The target is a spike base protein of the RCAP_Rcc01079 family from Alphaproteobacteria, possibly a single domain of it: MKDKAIHISRHNGSPGENLWPITPSDDADLAFVTRGLYVGGDGDLMVIPWNGGELGDPVPIVGVLAGSLLPFRVARVLATGTTATNIVGID

The starting antibody Fv, numbered sequentially along each chain (H: heavy, L: light, no prefix for target residues), is: VH: QVQLVQSGSELKKPGASVKVSCKASEYGSTIKFLNWVKQAPGQGFEWMGWIYTETGAPTYAQGFTGRFVFSLDTSVSTAYLQISSLKAEDTATYYCANMDDNEFDYWGQGTTVTVSS VL: DVVMTQTPPSLPVNPGEPASISCRSSQSLKRPNAPYQLHWYLQKPGQSPQLLIYKLSNRASGVPDRFSGSGSGTDFTLKISWVEAEDVGVYFCSQYIHNLVTFGGGTKLEIK

Predicted structure:
Amino acid sequence: MKDKAIHISRHNGSPGENLWPITPSDDADLAFVTRGLYVGGDGDLMVIPWNGGELGDPVPIVGVLAGSLLPFRVARVLATGTTATNIVGID
Amino acid sequence: QVQLVQSGSELKKPGASVKVSCKASEYGSTIKFLNWVKQAPGQGFEWMGWIYTETGAPTYAQGFTGRFVFSLDTSVSTAYLQISSLKAEDTATYYCANMDDNEFDYWGQGTTVTVSS
Amino acid sequence: DVVMTQTPPSLPVNPGEPASISCRSSQSLKRPNAPYQLHWYLQKPGQSPQLLIYKLSNRASGVPDRFSGSGSGTDFTLKISWVEAEDVGVYFCSQYIHNLVTFGGGTKLEIK
Repeated sequence: MKDKAIHISRHNGSPGENLWPITPSDDADLAFVTRGLYVGGDGDLMVIPWNGGELGDPVPIVGVLAGSLLPFRVARVLATGTTATNIVGID
Repeated sequence: QVQLVQSGSELKKPGASVKVSCKASEYGSTIKFLNWVKQAPGQGFEWMGWIYTETGAPTYAQGFTGRFVFSLDTSVSTAYLQISSLKAEDTATYYCANMDDNEFDYWGQGTTVTVSS
Repeated sequence: DVVMTQTPPSLPVNPGEPASISCRSSQSLKRPNAPYQLHWYLQKPGQSPQLLIYKLSNRASGVPDRFSGSGSGTDFTLKISWVEAEDVGVYFCSQYIHNLVTFGGGTKLEIK
């Protein structure tokens, strides 16, 4: 299988190359800072955005619809305040 | 085990202030969303909002954005609810409660504030 | 805002008999591919509230299996298969949607 884009540098707007399911946690940061989030089940997200590596305040994203793709760099998805489901991290 | 211990009941006059305390063994690691809930005499519960204990950032419910202040002092492991310019309608029992996974798993014993002339 | 309406406000029951408490929301709590954020609490006389049922039907730790929760849409029910003296108190439903908690008005369970 060939990758025609092998010679192009990645940037934050590039298509996602790493996708992983996110289990919301009040205690743990995500394994990777996201370039986006996919949300499969309706609800709210409580996130800590990436902010240069500093601990940030939680930010609620209220009323996310199923099938939404959110182009945010996120360091943690908190269990408390998150009611959305089937959350996929995109890097 | 999570234990939330609140300060004792208070009798106040209209226009005064009160500061209710809620002490835990440790904020930040186990108790991250500390909520305040009001129960007026003979009434149900009314959610007032929370404080995020890792940063001290408060979030207030509609109707509690004025005279109500949440704060946290990590040096003594104590959260506070301050109510200024007390009114008769503030007469209630105030609970602190931990929210874990969107439900309240642990509650303090309650602090009754009575506001009367 | 989501208004939670509880019925009945008072429920006298003989020991050993079943009890049923209704909670209705002013708007549907159903969301595609998401569990209900509907919870039940018990406040026994002179005590602070304790969690009974979370996310519609899951019993909290230490809650007897005679307690069960069910419902859908706007209509939710807490059932007690047989009432014991220790069940006396005020029962509250709650919901969490859009970063907002609201509670039902409560049902006082009494032994006849």

All structures and effects on binding described here are computer predictions, not measurements.

Should I prioritize H:F33S+H:A57V+L:H98V+L:N99Q when choosing which binders to make? No, predicted binding falls, and the starting design remains the template, the running best on which each round builds. In the template, H:F33 rests against P58, L78 and T80, H:A57 touches D57, and L:H98 and L:N99 hydrogen-bond to D44. Serine may leave the phenylalanine's largely nonpolar patch uncovered, but the variant cannot be placed reliably, so its contacts are unknown.

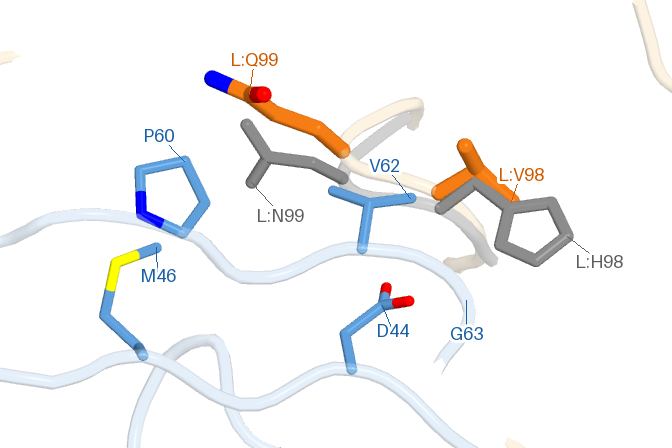
L:H98V+L:N99Q near D44, P60 and V62, with old side chains in gray, new ones in orange and target residues in blue. The close-ups each come from a single predicted structure, whose polar contacts are dashed; the discussion ignores those that don't recur across predictions.

With H:F33W+L:A34V+L:Y96Q, would the binder hold the target more firmly? No, less firmly, according to the prediction. Tryptophan could crowd the patch around L78, valine adds bulk where L:A34 grazes D42, T83 and T85, and glutamine removes a ring lying against G81 and T83. No dependable complex emerges to distinguish these possibilities.

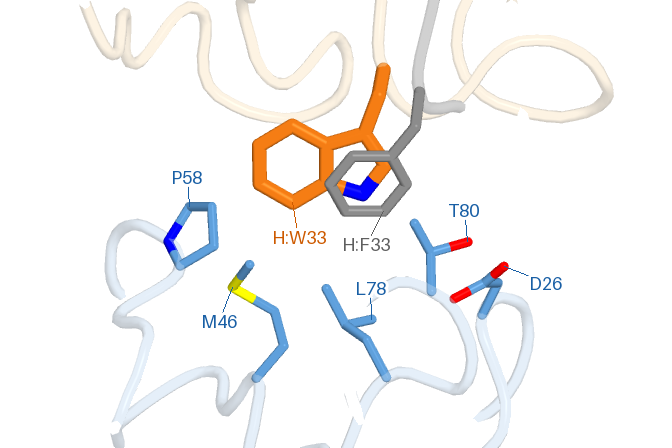
H:F33W beside M46, P58, L78 and T80.

Does L:R31N reduce binding? No, predicted binding holds, and the template is kept. Arginine leans on D42 and T83, whereas asparagine only brushes that loop. Elsewhere, gains such as a hydrogen bond from H:Y52 to R76 may offset losses such as the backbone bond from L:N99 to D44.

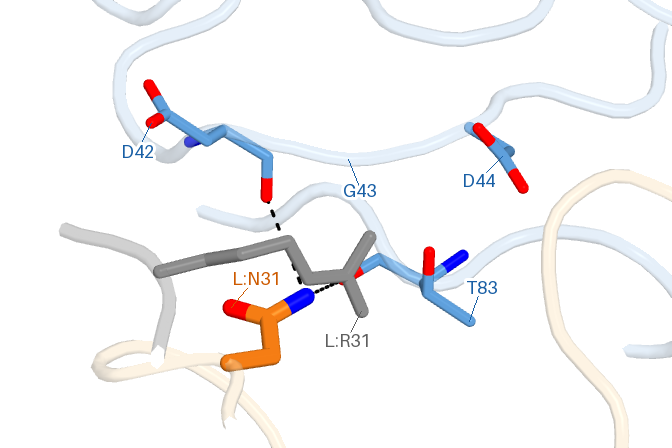
L:R31N beside D42, G43 and T83.

Does H:K32N+H:F33R+L:H98K leave binding intact? No, it is predicted to impair binding. Asparagine cannot keep the salt bridge from H:K32 to D27, arginine brings charge to the patch around L78, and lysine replaces the histidine beside D44 and V62. Any of these could matter, as the new binding geometry is uncertain.

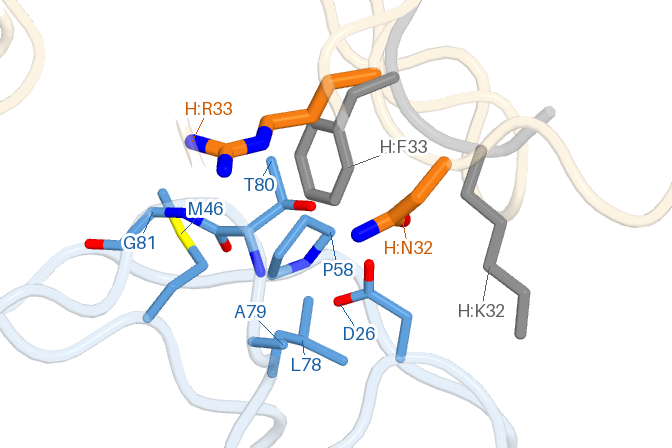
H:K32N+H:F33R near D26, P58, L78 and T80.

Should I prioritize H:Y52F+H:T55V+L:Y96R+L:I97E? No, computed binding falls, with no trustworthy placement. Phenylalanine retains the ring that meets P58, but valine lacks the hydroxyl with which H:T55 bonds to D57. The light-chain mutations put charges beside G81, T83 and D44, another possible cost.

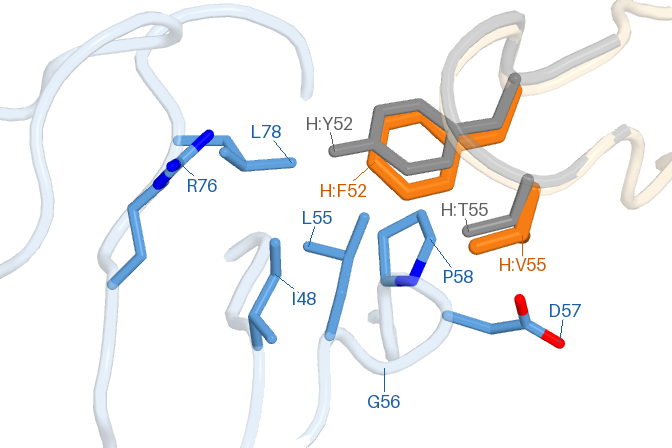
H:Y52F+H:T55V near L55, D57 and P58.

Would L:P32K+L:N33S+L:H98R give a firmer hold? No, the expected hold is weaker. The original residues contact D42, T85 and D44, respectively. Adding positive charge near two aspartates looks attractive, but losing proline may loosen the binder's loop. That remains conjecture without a reliable structure.

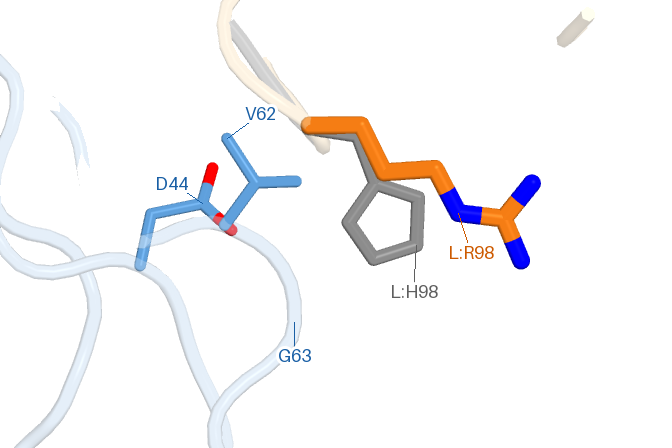
L:H98R beside D44, V62 and G63.

Does H:Y52M reduce binding? Yes, it reduces predicted binding, and the antibody no longer settles convincingly on the target. The tyrosine lies against P58. Aromatic rings pair well with proline, so this lone mutation suggests that flexible methionine is a poor substitute for a flat face.

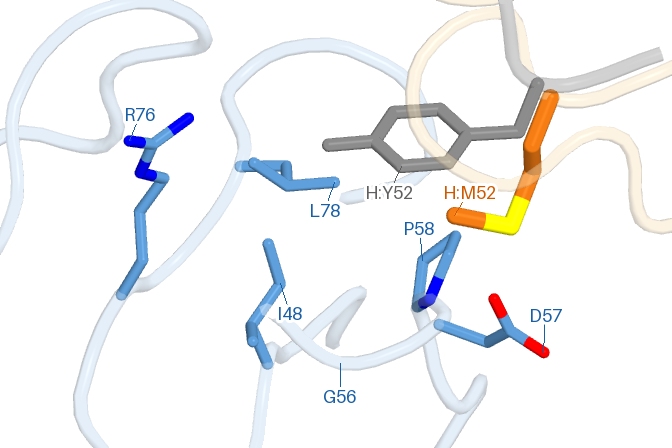
H:Y52M beside I48, P58 and R76.

Does L:R31N+L:H98N+L:N99S leave binding intact? Yes, modelled binding is essentially untouched, and the template stays. L:N31 trades arginine's packing for a hydrogen bond to the D42 backbone. L:N98 loses histidine's side-chain bond to D44, but both it and L:S99 still reach D44 through their backbones, which may explain the tolerance.

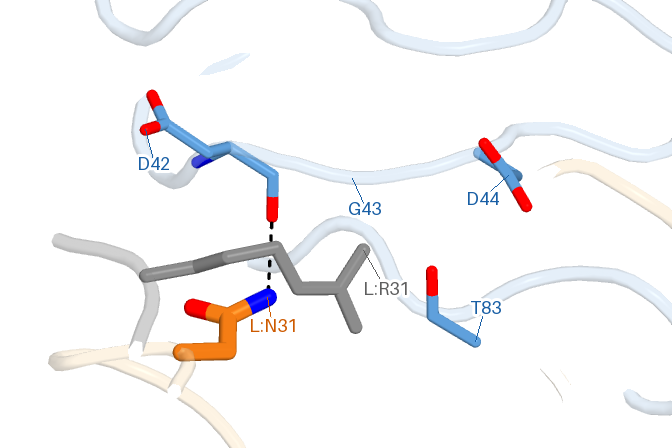
L:R31N near D42, D44 and T83.

Does H:K32N+H:A57Q+H:D101Y+L:R31Q deserve priority? No, predicted binding drops. The salt bridge to D27 is again forfeited, while residues facing D57, T80 and D42 also change. The missing lysine is a plausible cause, but it is not tested alone and the new contacts are unresolved.

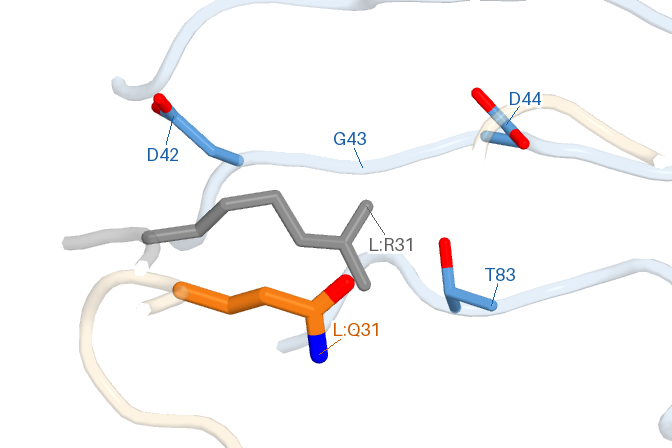
L:R31Q beside D42 and T83.

Would the binder grip more firmly with H:D101T+L:R31M+L:Q37Y? No, less firmly in the prediction, which yields no secure arrangement. H:D101 bonds to T80 through its backbone, as threonine could in principle. L:R31 and L:Q37 both touch T83, so replacing them together may disturb the fit there.

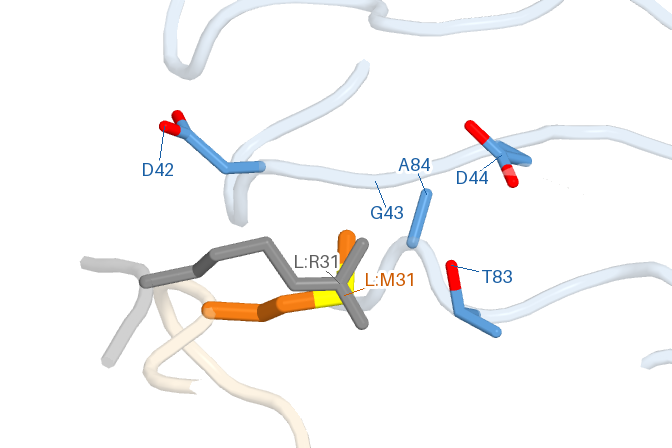
L:R31M near D42, T83 and A84.

Does H:T55Y+H:N102V+L:A34N+L:H98Y reduce binding? Yes, computed binding declines. Valine cannot reproduce the hydrogen bonds from H:N102 to the backbone of G81 and T82, and the other mutations add bulk near D57, D42 and D44. Lost bonds and crowding are both possible, though the variant's position is too uncertain to tell.

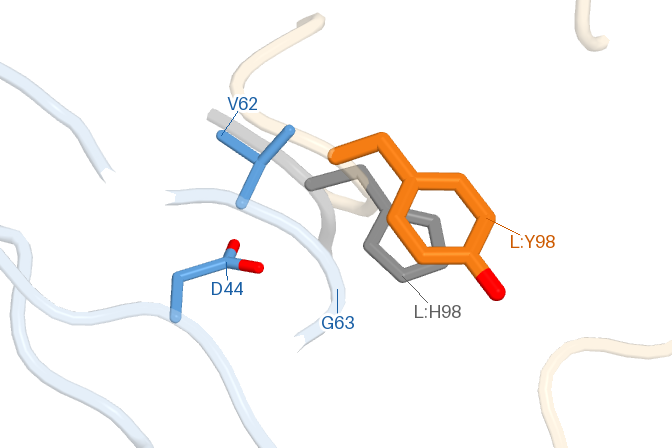
L:H98Y beside D44 and V62.

Does H:F33M+H:D100F+L:H98Y leave binding intact? No, binding is predicted to suffer, and no clear binding mode appears. Replacing H:D100 removes a negative charge near D26, but any benefit is apparently outweighed. Every substitution of H:F33 has accompanied a decline, which hints that its ring matters, although none comes alone.

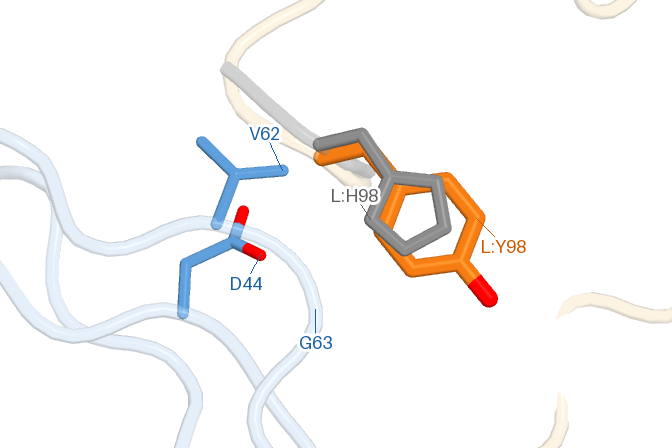
L:H98Y near D44, V62 and G63.

Should I prioritize H:A57L+H:D101N+L:H98D? Yes, predicted binding rises, and this becomes the template. H:L57 still touches D57, and H:N101 keeps the backbone bond to T80. L:D98 retains its backbone bond to D44 but loses histidine's side-chain bond and V62 contact, and sets like charges side by side. The salt bridge from H:E54 to R76 also disappears. Leucine's larger surface or asparagine's neutrality might help, but the contacts do not explain the gain.

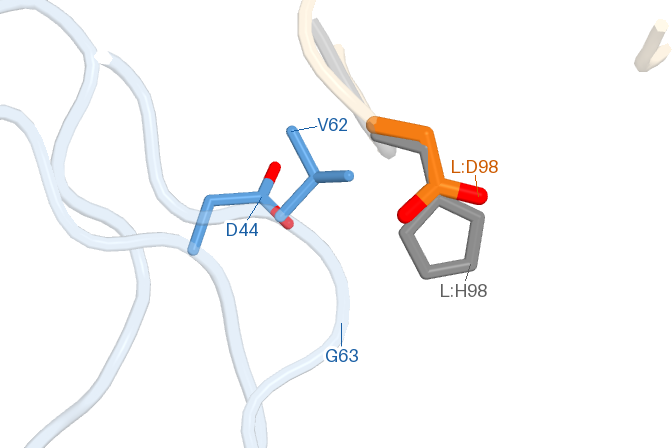
L:H98D beside D44 and V62.

With L:A34S, would the binder hold on more firmly? Yes, a firmer hold is predicted, and the mutation joins the template. Alanine only skims D42, T83 and T85, whereas serine hydrogen-bonds to the D42 backbone and to T85. A small hydroxyl seems well suited to bridging these polar loops, since it needs little extra room.

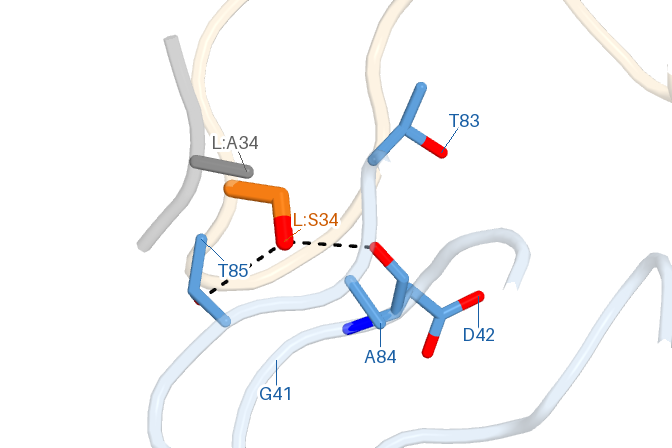
L:A34S among D42, T83 and T85.

Does L:N33H+L:Y96F+L:I97L+L:N99Q reduce binding? No, it increases predicted binding, and all four enter the template. L:H33 keeps the backbone bond to T85 but drops one that asparagine had formed to G40. L:F96 still covers G81 and T83, and L:L97 remains marginal beside D44.

The longer L:Q99 keeps its backbone bond to D44, adds side-chain bonds to D44 and the G81 backbone, and nestles against D44 and P60. Nearby, L:D98 gains contact with V62. Glutamine's reach is a tempting explanation, but the credit belongs to the set.

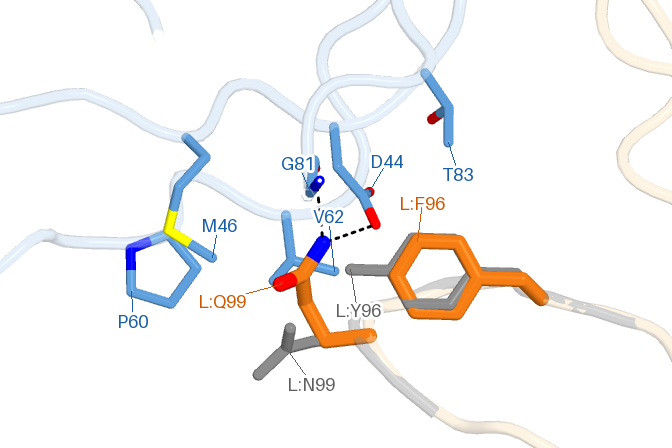
L:Y96F+L:N99Q near D44, P60, G81 and T83.

Does H:L57A+L:S34A+L:F96Y+L:Q99N leave binding intact? No, it severely impairs predicted binding, so the template stands. These reversions erase serine's bonds to D42 and T85, glutamine's side-chain bonds to D44 and G81, and the contact between L:D98 and V62. H:A57 and L:Y96 keep the same partners as the residues they replace. The lost hydrogen bonds probably contribute, consistent with serine's earlier benefit on its own.

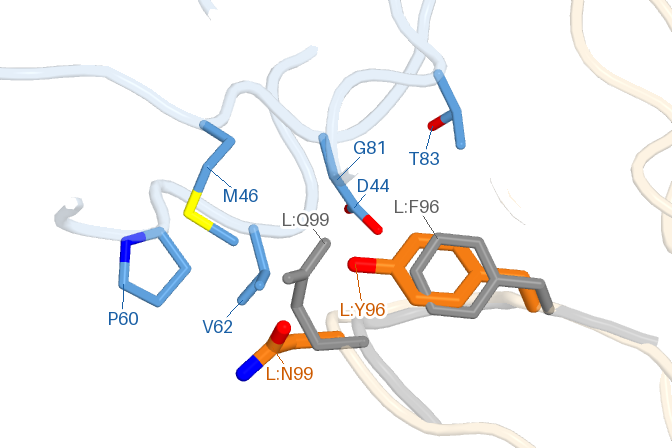
L:F96Y+L:Q99N near D44, P60, G81 and T83.

Is H:N101Y worth prioritizing? Not particularly, as expected binding is about the same and the template keeps asparagine. Tyrosine adds contact with A79 and preserves the backbone bond to T80, suggesting that extra packing here buys little.

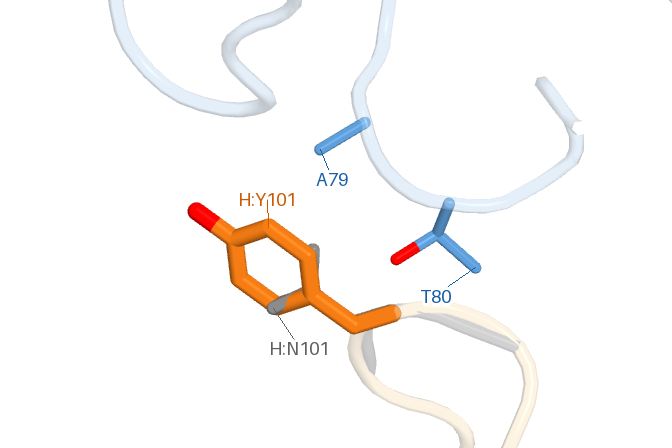
H:N101Y beside A79 and T80.

Would L:D98E tighten the hold? No, the modelled hold is about as firm as before, and the template is unchanged. Glutamate keeps the backbone bond to D44 and the V62 contact while easing the close approach of negative charges. L:Q99 loses its packing against D44, however, so the effects may cancel.

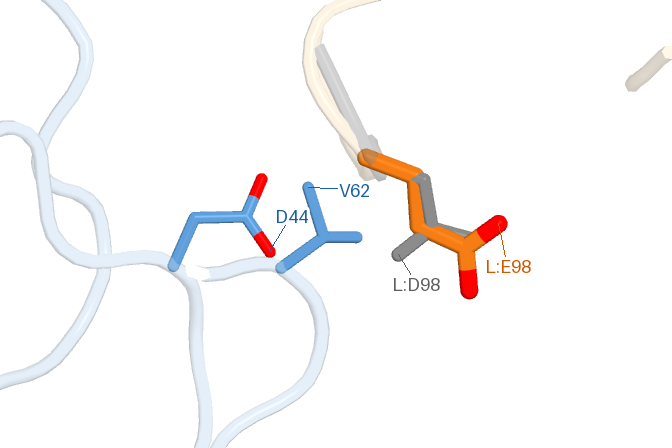
L:D98E beside D44 and V62.

The best design overall carries H:A57L+H:D101N+L:N33H+L:A34S+L:Y96F+L:I97L+L:H98D+L:N99Q and is predicted to bind far better than the start, with a confidently modelled interface: VH: QVQLVQSGSELKKPGASVKVSCKASEYGSTIKFLNWVKQAPGQGFEWMGWIYTETGLPTYAQGFTGRFVFSLDTSVSTAYLQISSLKAEDTATYYCANMDNNEFDYWGQGTTVTVSS VL: DVVMTQTPPSLPVNPGEPASISCRSSQSLKRPHSPYQLHWYLQKPGQSPQLLIYKLSNRASGVPDRFSGSGSGTDFTLKISWVEAEDVGVYFCSQFLDQLVTFGGGTKLEIK

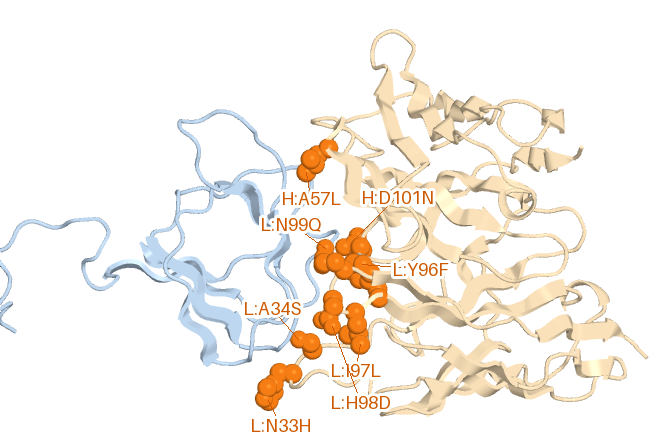
The whole final complex, with the target in pale blue, the binder in pale orange and side chains that differ from the start as orange spheres.

The predictions favor a light chain that hydrogen-bonds to the target's loops around D42, D44, G81 and T85. The clearest case is the small hydroxyl of L:S34. The long amide of L:Q99, the ring of L:F96 and the nonpolar H:L57 are supported only in combination with other mutations. L:D98 and H:N101 bond through their backbones and tolerate some variation, and L:R31 can give way to asparagine.

On the heavy chain, the predictions favor the aromatic H:Y52 against P58. Less directly, they support keeping H:F33 on the patch around L78, the positive H:K32 beside D27, and the polar H:T55 and H:N102 at their hydrogen bonds. They argue against trading those rings for flexible or small side chains, and against assuming that this acidic surface rewards added positive charge, since every set that introduces lysine or arginine is predicted to bind less well.